# Redesigning a minibinder for a bacterial nucleotidyltransferase domain protein

The starting design was a 71-residue, three-helix minibinder aimed at a bacterial nucleotidyltransferase domain-containing protein. All structures and binding effects described here were computed, and none was measured.

Target sequence: MILKNLDPELINEIVQRLVNALKPEKIYLFGSHAYGQPNDDSDVDLLIVVEDTDIPNRKKADDGYHALSGLLLPAEIKVVKQAEFDKRSKWLNSIERVVSEKGKTLYVRYG

Starting binder: SDNEEALRKIEEQLKKAVREYKERREETEDEVYKEVFLEHYQNKLIWKAKRRGISEERIEEFVKEFLELAQ

Computed backbone of the complex, before any changes:
């Protein structure tokens, strides 16, 4: 469910910038904007699944913030490798599990 | 006009933004990303102020204060 503060045009712009910069496997919206009650202090929480590489997740996250430069939004970006996402989504108490079960899928890579 | 509760909340967000920017700046190795995060936390502040109906003039004042404190 997309809340009124994140209109579809803004969501599309966010996705296109992140896809171009990161070539992700998936982008999820999570947190209050996906399945909670957002308030005026709520960030836009994004979890980005990328292919397994030696590039640190922090470096990819920094690239994501750079890609969103110029957009007026309170994004918070978390990057995770595909293998780690698959592993941690099976844990009882992980953010990856919550995202896999309740997150809003914004993008999935496919040909 | 801006109400006092909204202004108080934005002052809290300003202090939080300065603290979080400085923490992220300490973690960032690349100088170009320091500027990315400065913009990010500035825009987060503007976003929250606009949602509370803060006037454009007052938002400009908060942004100046953020930039001064973020040095």
């Amino acid at each position: 469910m997309i809340l009124k503060n994140l209109d579809p045009e803004l969501i599309n712009e966010i996705v296109q910038r992140l896809v171009n910069a990161l070539k992700p496997e998936k982008i999820y919206l999570f947190g209050s904007h996906a399945y909670g009650q957002p308030n005026d202090d709520s960030d836009v929480d994004l979890l980005i699944v990328v292919e397994d590489t030696d590039i640190p997740n922090r470096k990819k996250a920094d690239d994501g913030y750079h890609a969103l430069s110029g957009l007026l939004l309170p994004a918070e970006i978390k990057v995770v490798k595909q293998a780690e996402f698959d592993k941690r989504s099976k844990w009882l108490n992980s953010i990856e599990r919550v995202v896999s079960e309740k997150g809003k899928t914004l993008y999935v890579r496919y040909g | 006009s801006d109400n006092e509760e909204a202004l108080r909340k934005i002052e809290e967000q300003l202090k939080k933004a300065v603290r979080e920017y400085k923490e992220r700046r300490e973690e960032t190795e690349d100088e170009v990303y320091k500027e990315v995060f400065l913009e990010h936390y500035q825009n987060k502040l503007i976003w929250k102020a606009k949602r509370r109906g803060i006037s454009e003039e007052r938002i400009e004042e908060f942004v100046k204060e953020f930039l001064e404190l973020a040095q």

The binder's second helix made most of the contacts, helped by the first. It ran from a target helix bearing Asp62, Tyr65 and His66, across a greasy patch at Leu72 and Pro74, to an acidic loop holding Asp40, Asp41 and Asp43. Each round changed the parent sequence, meaning the best design so far.

Round 1 tried R24Y+E39A. Binder Arg24 had formed a salt bridge with target Asp62, while binder Glu39 hydrogen-bonded to target Ser69 and the Gly70 backbone. The variant ranked worse and was dropped. It could not be placed reliably on the target, so losing those polar links is only a possible explanation.

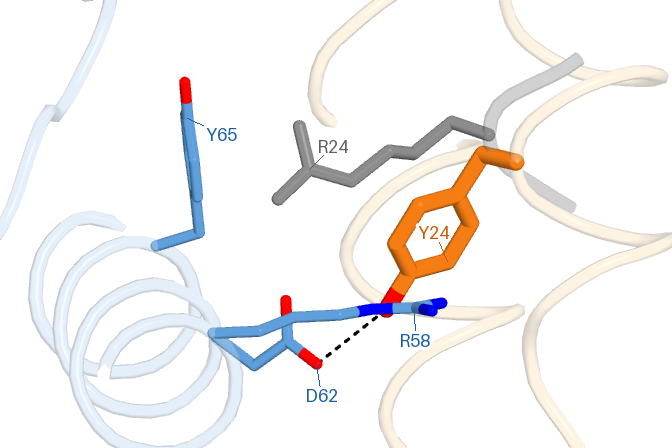
R24Y near target Arg58, Asp62 and Tyr65, with the old side chain gray, the new one orange and target residues blue. In every panel, a dashed line is a polar contact in that particular model; a bond that most other predictions lack is treated as absent in the text.

Round 2 made R51K in the second helix, where arginine had hydrogen-bonded to target Asn5 and paired with target Asp40. Computed binding stayed about level, and the parent sequence stood. Lysine merely rested against Asp40, and binder Lys48 lost its hydrogen bond to the target's Asp41 backbone, apparently at little cost.

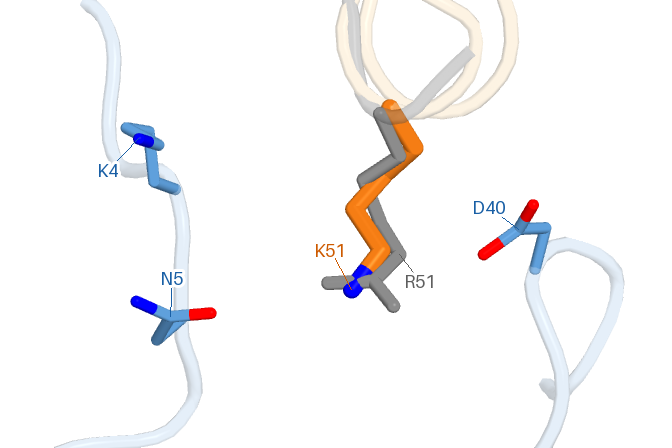
R51K with target Lys4, Asn5 and Asp40.

Round 3 tested R51L, replacing the same partner of target Asn5 and Asp40 with an uncharged residue. The ranking was essentially unchanged, so arginine stayed. Leucine still touched Asp40, suggesting that charge and hydrogen bonding mattered little here.

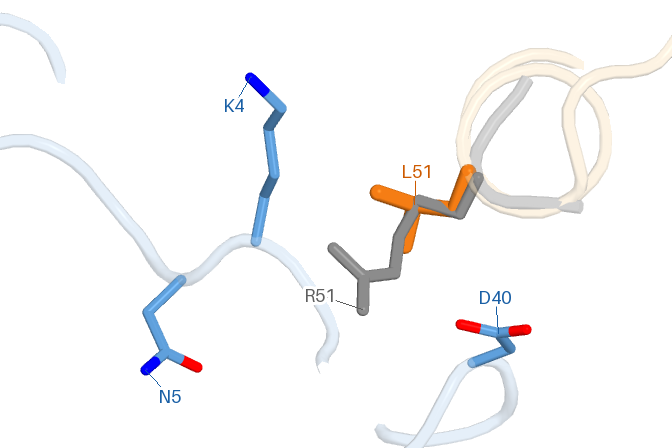
R51L beside target Lys4, Asn5 and Asp40.

Round 4 brought W47Y to the second helix, where tryptophan had lain against target Leu72 and Pro74. The modelled interaction got stronger, and the change was kept. Tyrosine touched the same residues. Its smaller ring may have fitted the patch more comfortably, but the contacts alone do not explain the gain.

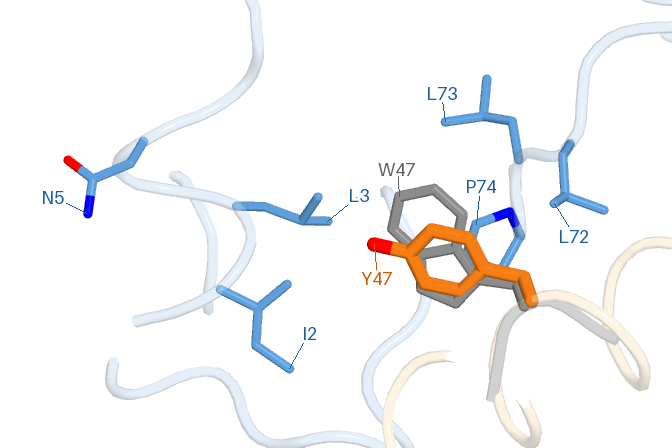
W47Y among target Asn5, Leu72, Leu73 and Pro74.

Round 5 was F37Y, on a binder ring that had leaned on target Asp62 and Tyr65. This design ranked better and became the parent sequence. Tyrosine preserved those contacts and hydrogen-bonded to Asp62, probably giving the carboxylate a polar partner that phenylalanine could not offer. The gain came even though binder Arg24 let go of Asp62 and binder Tyr33 lost its bond to target Lys59.

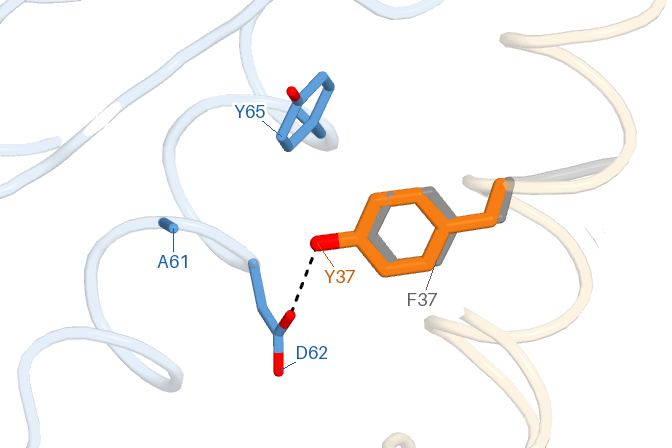
F37Y next to target Ala61, Asp62 and Tyr65.

Round 6 combined Y33M+K44A. Binder Tyr33 had touched target Asp62 and His66 and hydrogen-bonded to Asp63. Binder Lys44 had bridged target Asp43 and Glu76 while contacting Pro74. Computed binding went up, and both changes were carried forward. Methionine and alanine kept the close contacts but shed the polar bonds. Meanwhile, binder Lys16 picked up Asp43 and binder Arg24 bonded to target Tyr65. That rearrangement may have helped, though neither change can be credited alone.

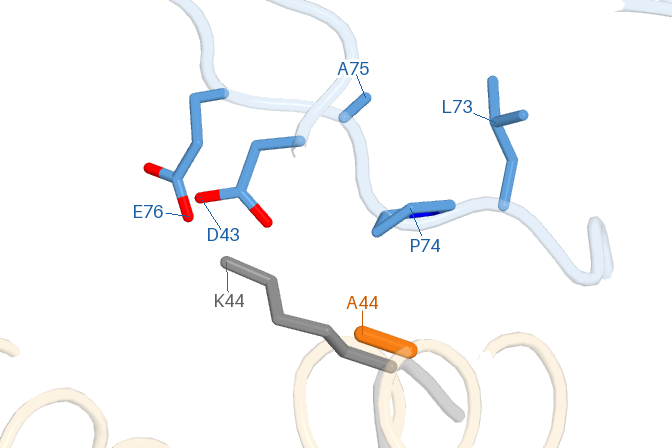
K44A with target Asp43, Pro74 and Glu76.

Round 7 introduced K9R+M33Y+Y37H+E60K. On the binder, Lys9 had grazed target Asp41, Met33 had touched target Asp62 and His66, and Tyr37 had engaged target Asp62 and Tyr65. Glu60, in the third helix, had no lasting contact. The modelled interaction weakened, and the set was discarded. Arg9 gained a salt bridge to Asp41, Tyr33 regained its bond to target Asp63, and Lys60 stayed clear. His37 still hydrogen-bonded to Asp62 but fitted less closely against it, one possible cost among these changes.

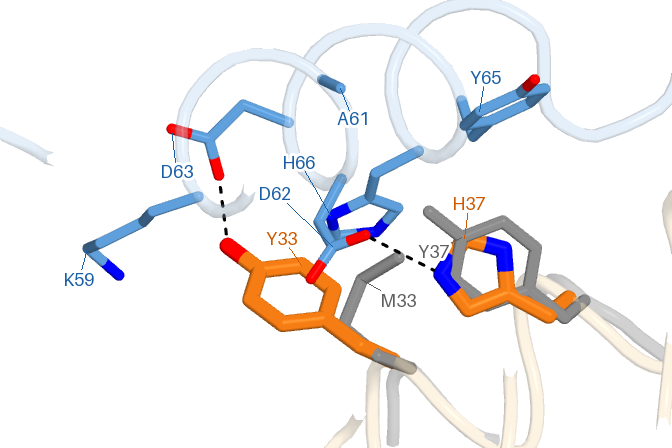
M33Y+Y37H facing target Asp62, Asp63, Tyr65 and His66.

Round 8 paired K9R+E27Q in the first helix. Lys9 had only brushed target Asp41, and Glu27 had by then done little more with target Arg58. The pair ranked better and joined the parent sequence. Arg9 formed a salt bridge with Asp41, and Gln27 made a backbone hydrogen bond with Arg58. Arginine's broad charged tip suits a carboxylate, but either change could have supplied the gain.

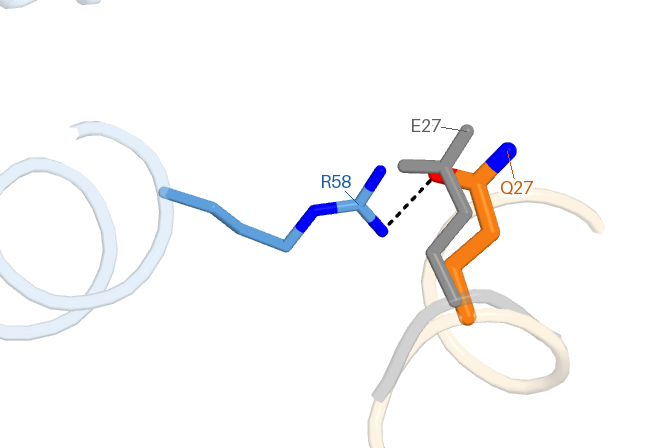
E27Q beside target Arg58.

Round 9 tried E4P near the binder's N-terminus, where glutamate had no regular target partner. Computed binding hardly moved, and the change was left behind. Proline made no lasting contact either, and was probably tolerated because it sat near the start of a helix.

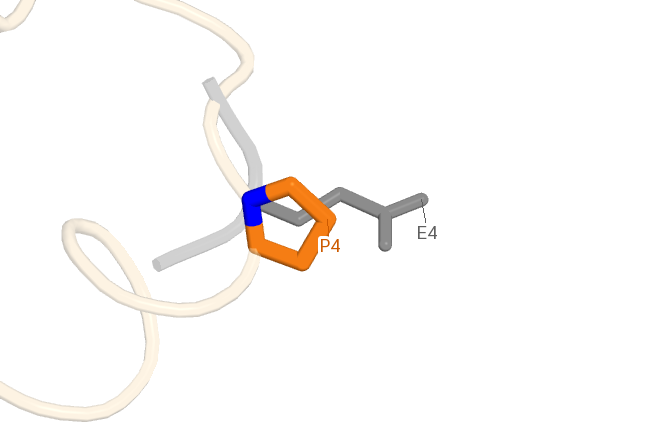
E4P, with no target residue near enough to be drawn.

Round 10 made E20K+E56P+F66Y+E68R. Binder Glu20 had sat close to the like charge of target Glu76, while the other three residues, all in the third helix, had no sustained target contact. The modelled interaction grew stronger, and all four changes were adopted. Lys20 formed a salt bridge with Glu76, and the others remained off the interface. Turning repulsion into attraction is the likeliest reason, although E20K was never tested alone.

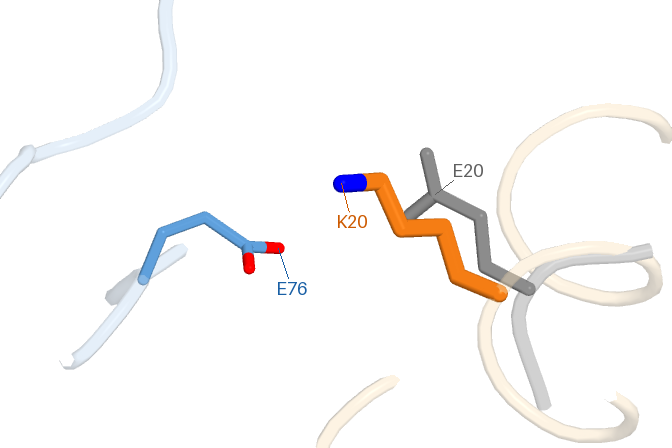
E20K opposite target Glu76.

Round 11 tested R24M. The binder's arginine now lay against target Tyr65, hydrogen-bonded to it, and paired with target Glu76. The variant ranked about the same, so Arg24 remained. Methionine only skimmed target Arg58 and Tyr65. The arginine's bonds seemed dispensable, perhaps because binder Lys20 also served Glu76.

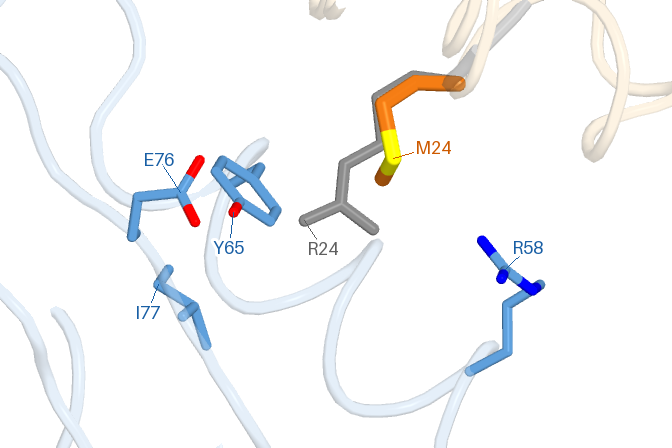
R24M near target Arg58, Tyr65 and Glu76.

Round 12 combined Q13M+E39Q. Binder Gln13 had rested on target Asp41, and binder Glu39 had lightly touched target Ser69 and Gly70. Computed binding went down, and neither change was kept. Met13 still met Asp41, but Gln39 found no lasting partner and binder Arg52 slipped off target Asp40. A greasy side chain beside the acidic loop may have been unfavorable, or losing Glu39 may have mattered.

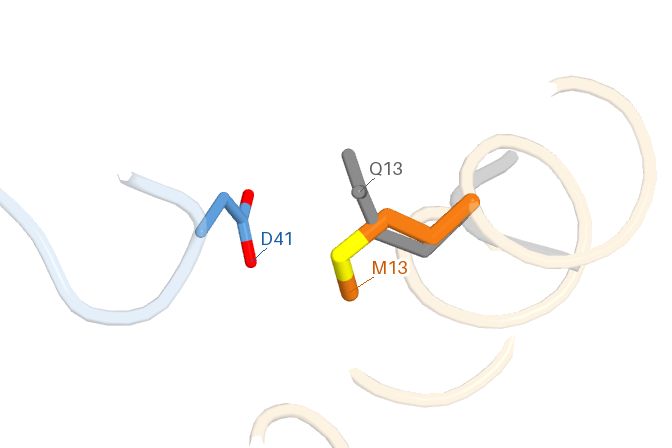
Q13M against target Asp41.

Round 13 made K50Q, at a binder lysine that just reached target Leu72. The modelled interaction held steady, as did the parent sequence. Glutamine's contact was equally faint, suggesting a peripheral position.

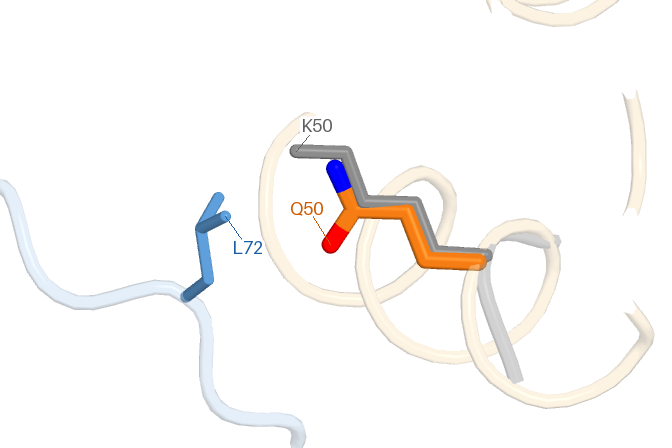
K50Q alongside target Leu72.

Round 14 tried K16E+Y37T+N43D+K48R. Binder Lys16 and Lys48 had both paired with target Asp43, and Lys48 had also contacted target Asp41 and Pro74. Binder Tyr37 had engaged target Asp62 and Tyr65, and binder Asn43 had touched target Leu72. The design ranked far worse and was rejected. No trustworthy bound arrangement emerged. Adding acids to a face that meets an acidic surface and removing the ring at position 37 are both plausible causes, but they cannot be separated.

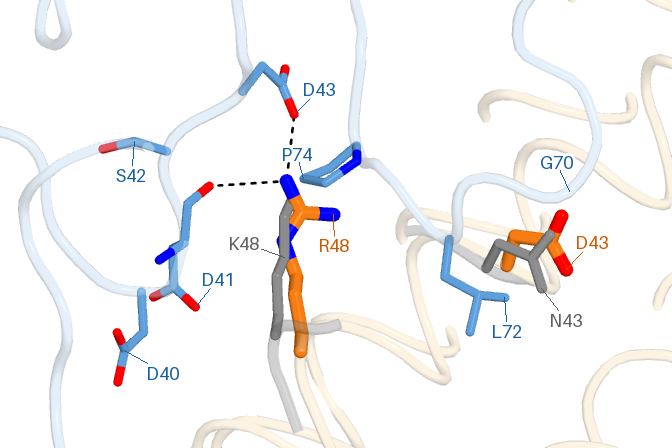
K48R+N43D with target Asp41, Asp43, Leu72 and Pro74.

Round 15 was R9N, at the binder arginine paired with target Asp41. Down went computed binding, and arginine was retained. Asparagine still hydrogen-bonded to Asp41, so a short neutral amide was apparently a poor substitute for the salt bridge.

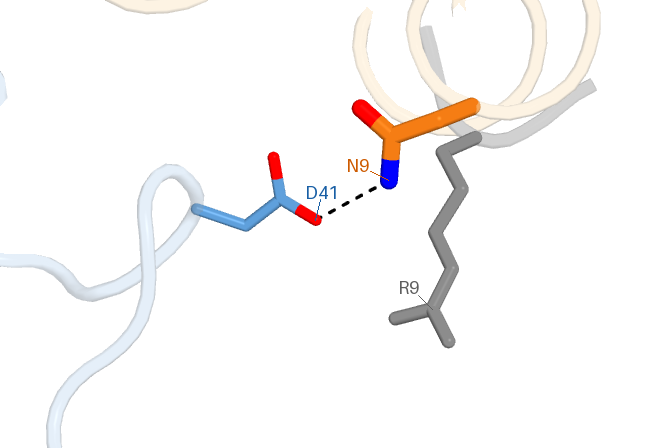
R9N next to target Asp41.

Round 16 tested Y41L in the second helix, where tyrosine had made only glancing contact with target Tyr65 and Glu76. The modelled interaction became much weaker, and the parent sequence stood. Leucine had no lasting target contact, and target Asp43 switched partners from binder Lys16 to Lys20. These shifts hardly explain so large a drop. The tyrosine may have supported the binder's helices or neighboring side chains.

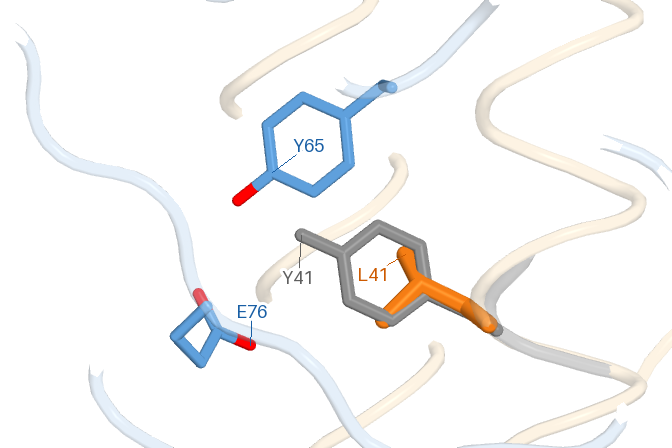
Y41L near target Tyr65 and Glu76.

The best design overall came from round 10 and carried K9R+E20K+E27Q+Y33M+F37Y+K44A+W47Y+E56P+F66Y+E68R. It ranked far better than the start, with a confidently predicted interface.

Final binder: SDNEEALRRIEEQLKKAVRKYKERREQTEDEVMKEVYLEHYQNALIYKAKRRGISPERIEEFVKEYLRLAQ

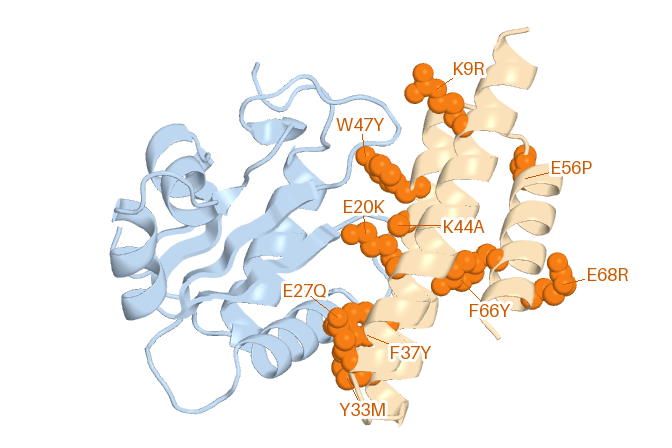
The final complex, with the target pale blue, the binder pale orange and side chains that differ from the start as orange spheres.

For this target, the predictions favor positive charge facing its acidic residues: binder Arg9 at Asp41, Lys16 and Lys48 at Asp43, and Lys20 at Glu76. Support is most direct for Arg9, while the binder's charges at positions 24, 50 and 51 appear optional.

They also favor tyrosine at three binder positions: 37 to hydrogen-bond with target Asp62 and lie against Tyr65, 47 to cover target Leu72 and Pro74, and 41 despite its faint contact. Binder Met33 and Ala44 were favored as a pair, and the untested Val36 and His40 add contact around target Tyr65.

The predictions argue against asparagine at binder position 9 and leucine at 41. Less certainly, since these changes came in combinations, they discourage new acids on the binding face, smaller side chains at 37 and replacing binder Glu39.